# Designing a minibinder for SecB

SecB is a chaperone of Gammaproteobacteria that holds newly made proteins unfolded for export. The site considered here includes one of its strands, a nearby helix and a hydrophobic loop.

Target sequence: MTSDSNATAANSSGDRGPQMAIQRIYVKDMSFETPAGPDVLTREGQAQAAQEMGIGVRRLEPDRYEVMLTLTVTLKDGAQTLYLVEIHQAGVFMISGLEEAELTQVLNVHCPTVLFPYAREAVDSTVMRGGFPPLLLPPVNFDGLYRQAAAQRAAGGTAA

The starting minibinder, 63 residues long: QRPEYLYFLQESDVTPTDDGGWKWTLKRLVVVLVPKPDEDDPPTEEEREEARRELRRLIEALQ

Folding the sequences together gives this model.
């Protein structure tokens, strides 16, 4: 922390560069449905999970963003839906000192990376309240997914 | 630039393990960047269905 408000340091880029702080983390919305109840999971058979995830961002003030990770998991055993759970996991982030492209990457990579363990826990606690064992969603490599999506977009532009 | 945000759909097989957890085997993953307004409204069911159709179209394009 510099105390040089009187310009004692060089007035070049000595402001610590990019900064980020997490102010609040909270669930904005959640739902859980189990059509047949947990008794149908008495077998130790294989299940199929469909995981759907989206990111929303709302600018609250300059340098303050609410990032929402919407995570939906549908677990099935063959044709039978065991449950559907949806978590809207949000956080308020203070983000400054970034160019627009860098900010977009932070919002798509770093913020969801921070939020995902909270969303994962919310999924597990919710499905356990429905009588199912915790799902223990694997970690998500948001940096890898973002790079893959960007590469696909660039490749689509070369088709001409 | 207009902000674009990550969206993905992942399908996996999950098999119980001895320690009470699950083994995840990835079957299919589709990921896209979508332009979204900076708002706090969750997507409607229609918007979710449109995103799923777009992802399916992109899967076909990747083959």
């Amino acid at each position: 922390m510099t105390s040089d408000s009187n310009a004692t340091a060089a007035n070049s880029s000595g402001d610590r560069g990019p900064q980020m702080a997490i102010q609040r983390i909270y669930v904005k919305d959640m739902s859980f449905e189990t059509p047949a109840g947990p008794d149908v999971l008495t077998r130790e058979g294989q299940a199929q999970a469909a995981q759907e995830m989206g990111i929303g961002v709302r600018r609250l003030e300059p340098d303050r963003y609410e990032v929402m990770l919407t995570l939906t998991v549908t677990l099935k055993d063959g044709a039978q839906t065991l449950y559907l759970v949806e978590i809207h996991q949000a956080g308020v982030f203070m983000i400054s000192g970034l160019e627009e492209a860098e900010l977009t990457q932070v919002l798509n990579v770093h913020c969801p990376t921070v939020l995902f363990p909270y969303a994962r826990e919310a999924v597990d606690s919710t499905v356990m309240r429905g009588g199912f064992p915790p799902l223990l969603l694997p970690p998500v490599n948001f940096d890898g997914l973002y790079r893959q999506a960007a590469a696909q977009r660039a490749a689509g532009g070369t088709a001409a | 630039q207009r902000p674009e945000y990550l969206y993905f759909l992942q399908e996996s097989d999950v098999t119980p393990t001895d320690d009470g957890g699950w083994k995840w085997t990835l079957k299919r993953l589709v990921v896209v960047l979508v332009p979204k307004p900076d708002e706090d409204d969750p997507p409607t069911e229609e918007e979710r269905e449109e995103a799923r159709r777009e992802l399916r179209r992109l899967i076909e394009a990747l083959q």

The binder's first strand pairs with the target strand running from Ala47 to Ile55. Its second strand lies over the target loop from Pro133 to Pro138 and the helix carrying Leu145. All structures and binding effects below are computed, and none is measured.

Edits are always to the binder. Each mutant is made from, and compared with, the parent sequence, meaning the best design so far.

## Mutant 1

Changing leucine 33 to isoleucine and aspartate 40 to glutamate greatly reduces predicted affinity. In the parent, second-strand Leu33 rests against the target's Tyr146, Ala149 and Ala150, while loop residue Asp40 has no lasting partner. Isoleucine branches closer to the backbone and may fit that helix poorly, but the mutant cannot be placed reliably, so the cause stays open.

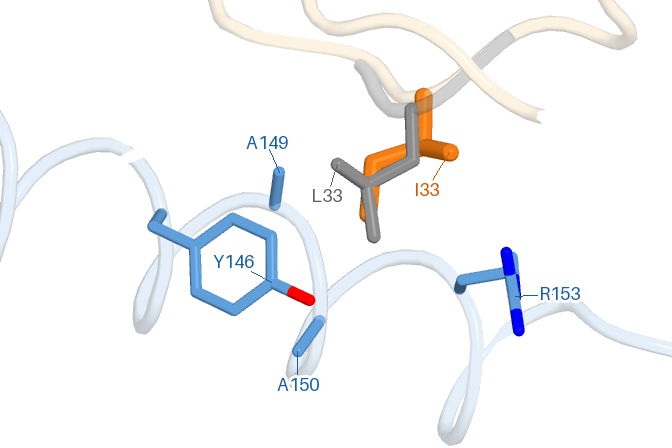
Leucine 33 to isoleucine near the target's Tyr146, Ala149 and Ala150, with the old side chain gray, the new one orange and target residues blue. The close-ups each come from a single predicted structure, whose polar contacts are dashed; the text counts only contacts that most of the models share.

## Mutant 2

Against the parent, the variant with leucine 6 to isoleucine and tyrosine 7 to leucine loses heavily on predicted affinity. The binder's Leu6 makes backbone hydrogen bonds to the target's Ile55 and Asn108 and touches its Leu145. Tyr7 hydrogen-bonds to the target's Glu52, which leucine's side chain cannot do. No dependable structure emerges to separate the two edits.

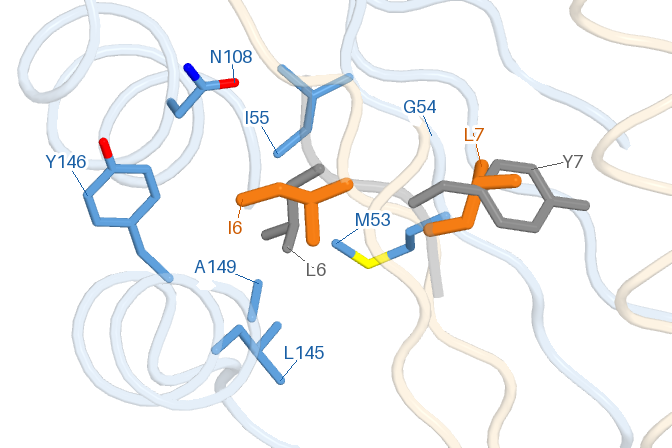
Leucine 6 to isoleucine and tyrosine 7 to leucine near the target's Met53, Ile55 and Leu145.

## Mutant 3

With tyrosine 5 to threonine and serine 12 to tyrosine, predicted affinity probably sinks below the parent's. Tyr5 covers the target's Ile55 and Val57, and Ser12 pairs through its backbone with the target's Ala49. Threonine offers that hydrophobic patch less surface, and a ring at 12 might crowd the paired strands, though the model is too uncertain to show either.

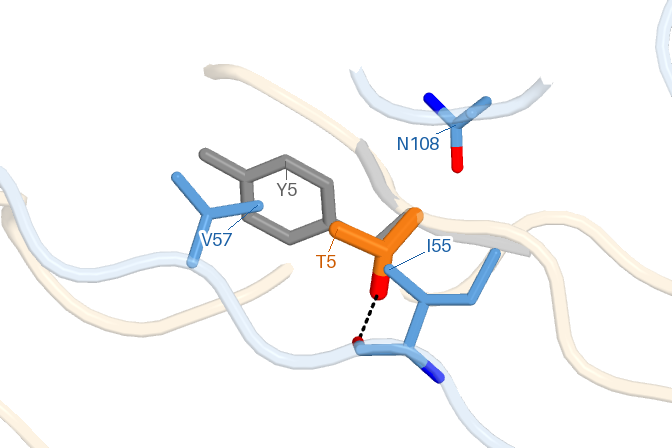
Tyrosine 5 to threonine near the target's Ile55, Val57 and Asn108.

## Mutant 4

Changing tyrosine 5 to tryptophan and leucine 9 to glycine leaves the modelled hold on the target looser. The larger ring keeps the target's Ile55 and Val57 and also reaches its Leu107 and Asn108. Glycine, however, gives up Leu9's contact with the target's Glu52. It is also a poor strand former, which may outweigh any gain at position 5.

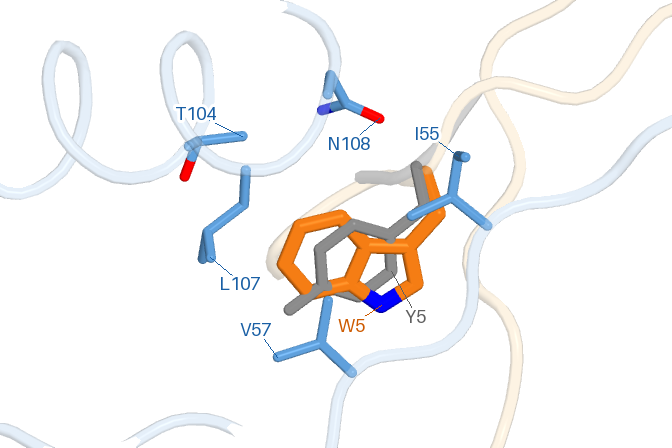
Tyrosine 5 to tryptophan among the target's Ile55, Val57, Leu107 and Asn108.

## Mutant 5

Changing serine 12 to alanine and aspartate 13 to glutamate is neutral with respect to predicted affinity. Ala12 keeps the bond to the target's Ala49, which needs only backbone atoms. The longer Glu13 hydrogen-bonds to the target's Gln46, which Asp13 only grazes, without evident benefit.

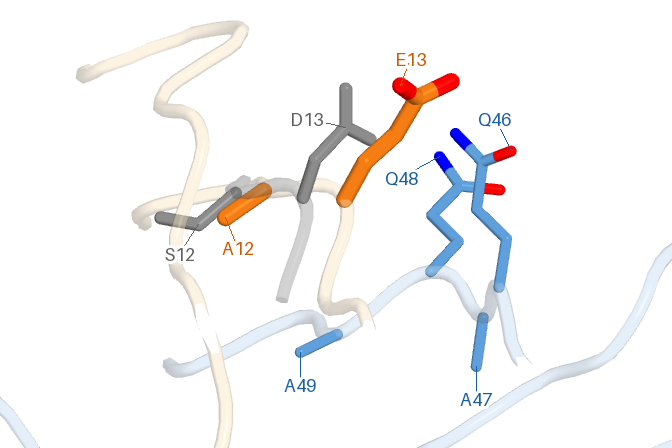
Serine 12 to alanine and aspartate 13 to glutamate beside the target's Gln46 to Ala49.

## Mutant 6

Against the parent, the variant with tyrosine 5 to phenylalanine and valine 31 to proline ties on predicted affinity. Phe5 still covers the target's Ile55 and Val57, suggesting that the hydroxyl is dispensable. Pro31 stays against the target's Leu145 and Gln148, but loses valine's contact with Ala149 and its backbone bond to Gln152 on the same helix.

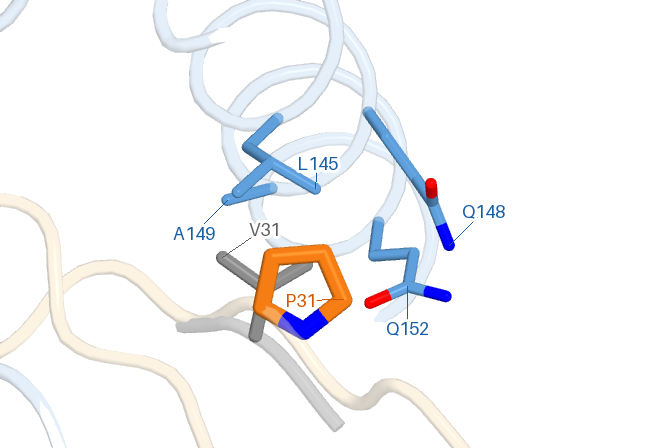
Valine 31 to proline against the target's Leu145, Gln148, Ala149 and Gln152.

## Mutant 7

With tyrosine 7 to leucine, phenylalanine 8 to tryptophan and leucine 33 to methionine, predicted affinity probably falls below the parent's. Phe8 sits among the target's Met53, Val140 and Leu145, where tryptophan may be too bulky. The other edits remove Tyr7's hydroxyl and alter the side chain facing the target's Tyr146. The binding mode is unresolved, so no single edit can be blamed.

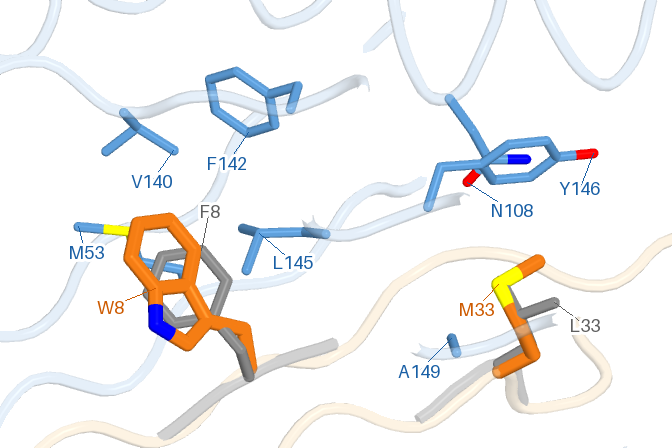
Phenylalanine 8 to tryptophan and leucine 33 to methionine near the target's Met53, Val140, Leu145 and Tyr146.

## Mutant 8

Changing tyrosine 7 to valine and glutamate 39 to isoleucine leaves the modelled hold about as it was. Val7 loses the bond to the target's Glu52, which the binder's Arg56 now engages in a salt bridge. In the binder's loop, Ile39 settles against the target's Val57 and Arg59, where glutamate makes little contact. Gains and losses may cancel.

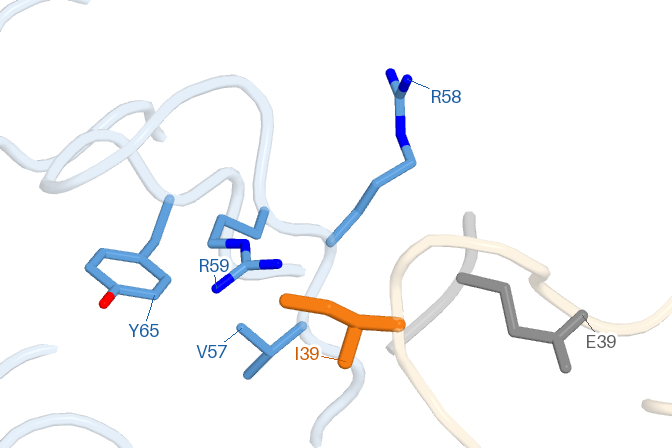
Glutamate 39 to isoleucine beside the target's Val57, Arg58 and Arg59.

## Mutant 9

Changing phenylalanine 8 to aspartate and aspartate 13 to tyrosine sharply reduces predicted affinity, and no trustworthy complex results. Asp13 lies at the margin of the interface, whereas Phe8 occupies the target's hydrophobic pocket. Burying a carboxylate among its Met53, Val140 and Leu145 is the likelier cause, since a charge pays dearly for leaving water.

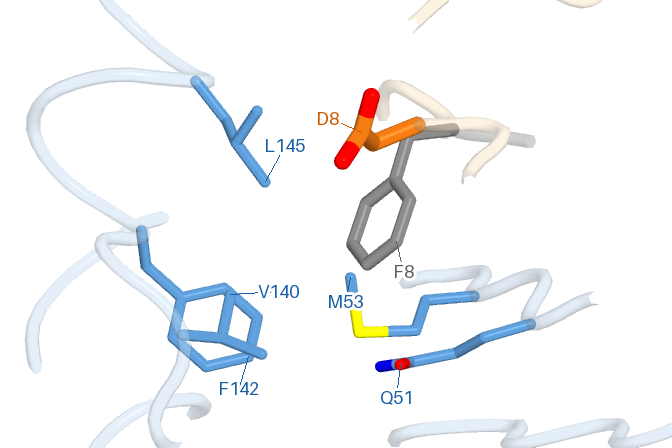
Phenylalanine 8 to aspartate near the target's Met53, Val140, Phe142 and Leu145.

## Mutant 10

Against the parent, the variant with tyrosine 7 to leucine and proline 16 to alanine loses on predicted affinity. Leu7 touches the target's Glu52 but cannot hydrogen-bond to it, while Ala16 gains a backbone bond to the target's Gly45. Every mutant with Leu7 so far fares worse, yet Val7 lacks the same hydroxyl and mutant 8 holds level. The missing bond alone seems an insufficient explanation.

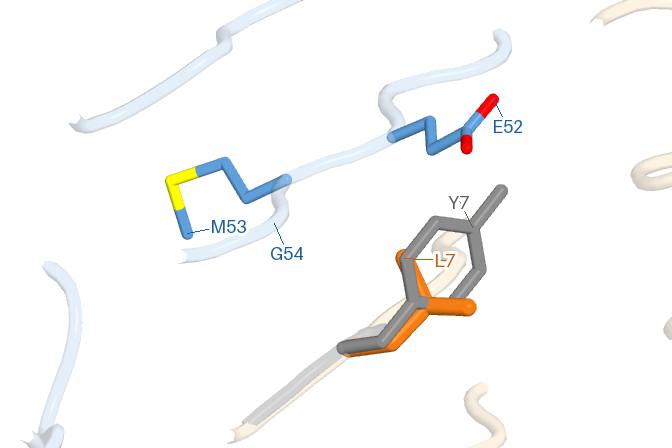
Tyrosine 7 to leucine beside the target's Glu52, Met53 and Gly54.

## Mutant 11

With glutamate 4 to threonine and leucine 6 to lysine, predicted affinity probably drops far below the parent's. Threonine cannot keep Glu4's salt bridge with the target's Arg153, and lysine puts a charge where Leu6 meets the target's Leu145. Burying that charge is plausibly costly, but there is no reliable structure to confirm it.

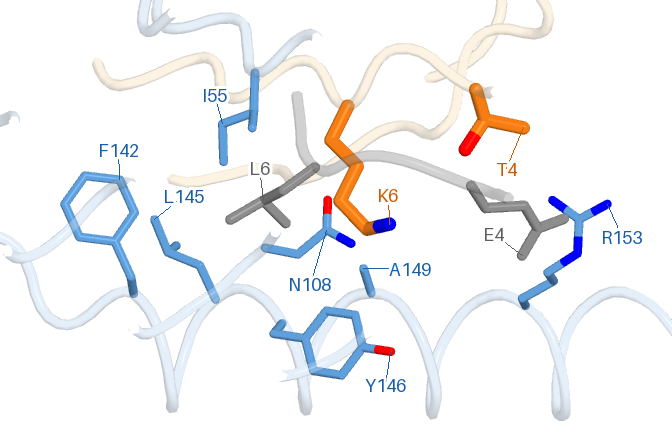
Glutamate 4 to threonine and leucine 6 to lysine near the target's Asn108, Leu145 and Arg153.

## Mutant 12

Changing leucine 6 to isoleucine and arginine 52 to histidine leaves the modelled hold essentially unchanged. Ile6 loses the backbone pairing with the target's Ile55 but lies against its Leu145 and Tyr146. Binder position 52, in the helix, has no consistent partner before or after. Isoleucine is tolerated here, so mutant 2 probably suffers from Leu7 or from the combination.

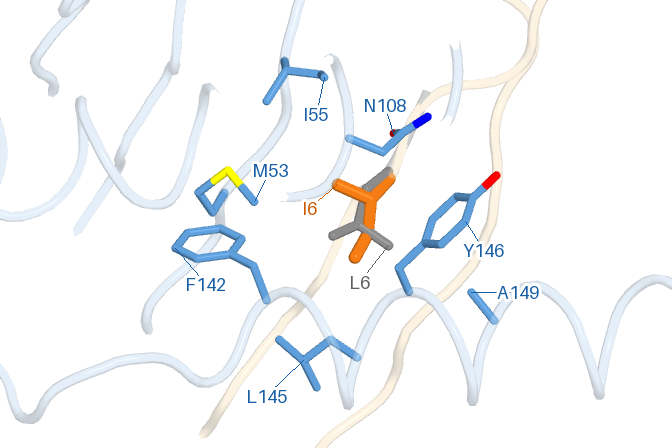
Leucine 6 to isoleucine among the target's Ile55, Asn108, Leu145 and Tyr146.

## Mutant 13

Changing lysine 36 to glutamine and aspartate 41 to arginine enhances predicted affinity. Both lie in the binder's loop. Lys36 only brushes the target's Ile55, whereas the glutamine amide hydrogen-bonds to the backbone of its Val57. Arg41 comes lightly against the target where aspartate has no partner, and the binder's Pro42 now meets the target's Arg58. The loop appears better anchored, and this mutant becomes the parent sequence.

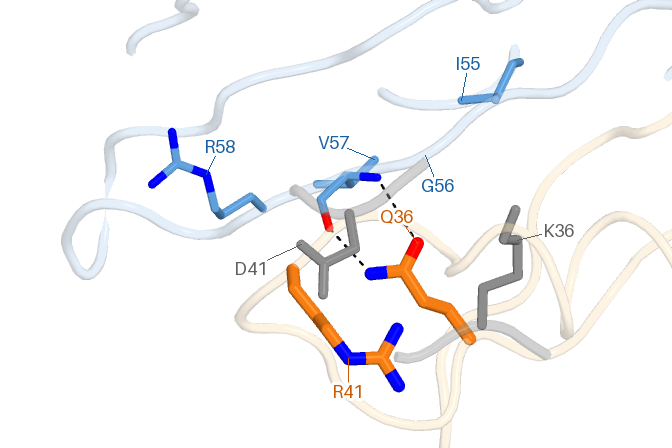
Lysine 36 to glutamine and aspartate 41 to arginine along the target's Ile55 to Arg58.

## Mutant 14

Against the parent, the variant with tyrosine 5 to phenylalanine, glutamine 10 to leucine and glutamate 39 to leucine wins by a wide margin on predicted affinity. Phe5 keeps the target's Ile55, Val57 and Leu107 and adds its Asn108. Leu10 and Leu39 retain their backbone bonds to the target's Gln51 and Arg59, while their side chains gain contact with its Gln51 and Val57, respectively.

The binder's Phe8 also reaches the target's Phe142, although Tyr7 lets go of the target's Glu52. Extra nonpolar surface on an intact backbone pairing is a reasonable explanation, but no edit is isolated. All three carry forward.

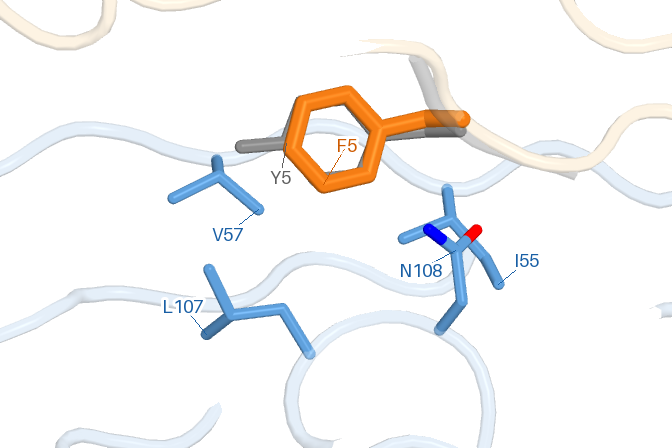
Tyrosine 5 to phenylalanine among the target's Ile55, Val57, Leu107 and Asn108.

## Mutant 15

With glutamate 4 to leucine, glutamine 36 to proline and leucine 39 to methionine, predicted affinity probably slips below the parent's. Leu4 gives up the salt bridge to the target's Arg153, and Pro36 the bond to its Val57. Met39 spreads from the target's Gly56 to its Met68 but no longer pairs with its Arg59. The binder's Leu6 also unpairs from the target's Ile55. Broader side-chain contact apparently cannot replace these bonds.

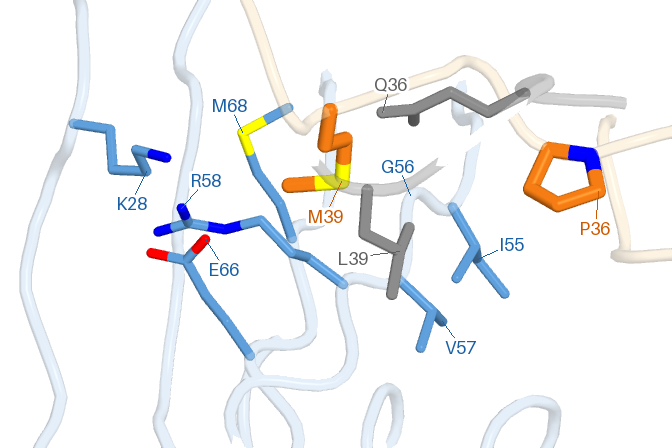
Leucine 39 to methionine and glutamine 36 to proline near the target's Ile55, Val57 and Met68, with the old binder laid onto the new pose.

## Mutant 16

Changing leucine 10 to glutamine and glutamine 36 to lysine leaves the modelled hold looser. Both edits restore starting residues. Gln10 keeps only the backbone pairing with the target's Gln51, and Lys36 loses the bond to its Val57. This suggests that at least one of Leu10 and Gln36 contributes to the earlier gains.

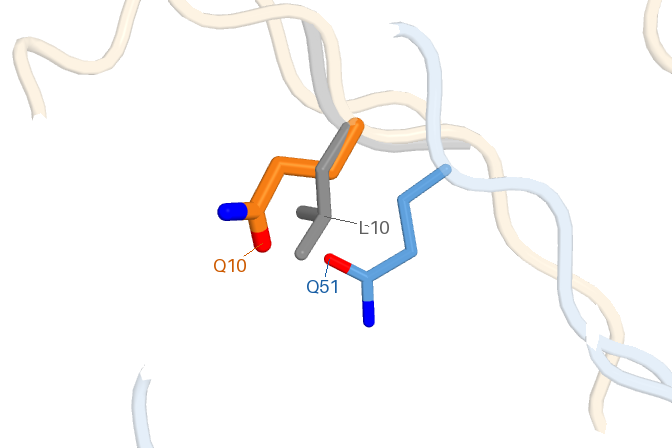
Leucine 10 to glutamine beside the target's Gln51.

## Mutant 17

Changing proline 42 to glutamate and glutamate 49 to alanine enhances predicted affinity. Position 42 in the loop trades contact with the target's Arg58 for a salt bridge to its Lys28, despite the like charge of its Glu66 nearby. Binder position 49 has no regular contact in either form, though alanine may steady the helix it sits in. The salt bridge is the more visible explanation, and both edits enter the parent sequence.

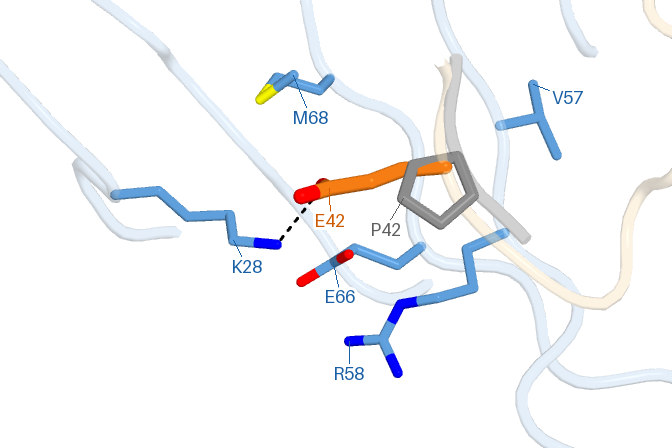
Proline 42 to glutamate near the target's Lys28, Arg58 and Glu66.

## Mutant 18

Against the parent, the variant with glutamate 4 to leucine and tryptophan 22 to leucine ties on predicted affinity. Leu4 still touches the target's Arg153 and keeps the backbone bond to its Asn108, so the salt bridge looks dispensable. Leu22 exchanges tryptophan's contacts with the target's Pro133 and Pro134 for one with its Leu135.

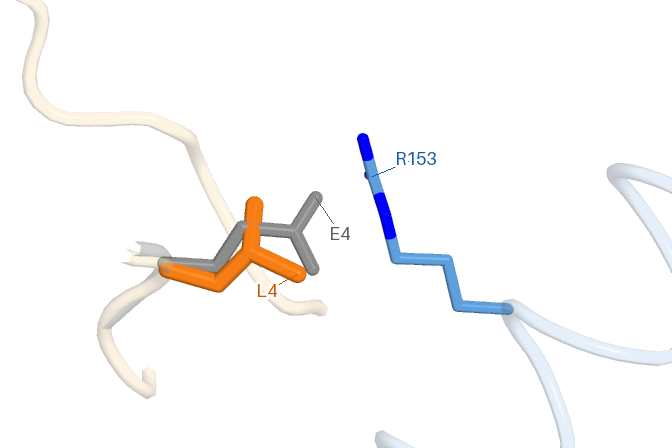
Glutamate 4 to leucine beside the target's Arg153.

## Mutant 19

With proline 16 to threonine and leucine 39 to asparagine, predicted affinity probably sinks far below the parent's. Thr16 largely loses proline's contact with the target's Arg43. The polar Asn39 only skims the target's Val57 and Arg59, and the backbone pairing there disappears. Losing this loop anchor may explain the drop, although position 16 could share the blame.

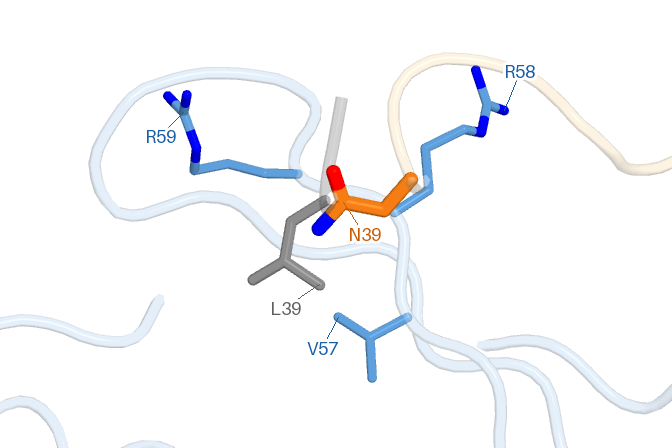
Leucine 39 to asparagine beside the target's Val57, Arg58 and Arg59.

## What SecB asks of a binder

The best design overall is mutant 17. It has a confidently modelled interface and far higher predicted affinity than the start.

Final sequence: QRPEFLYFLLESDVTPTDDGGWKWTLKRLVVVLVPQPDLDREPTEEERAEARRELRRLIEALQ

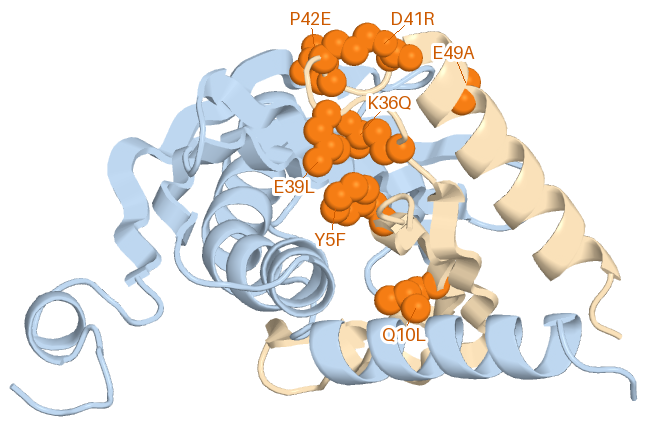
The final complex, with the target pale blue, the binder pale orange and side chains that differ from the start as orange spheres.

The predictions favor a binder strand that pairs, through positions 6, 8, 10, 12 and 14, with the target from Ile55 back to Ala47. Along it they favor an aromatic ring at 5, a branched hydrophobic residue at 6, phenylalanine in the pocket at 8, leucine at 10 and a small residue at 12. On the second strand, the binder's Trp24 covers the target's hydrophobic loop, while Leu29, Val31 and Leu33 meet its helix. Binder positions 4, 22 and 31 appear more forgiving.

In the binder's loop, the predictions favor glutamine at 36 to bond with the target's Val57 backbone, leucine at 39 against its Val57 and Arg59, and glutamate at 42 facing its Lys28. They disfavor charge at 6 or 8, leucine at 7, glycine at 9, and edits that break the backbone pairing at 39. Because every mutant combines edits, each of these preferences remains an inference.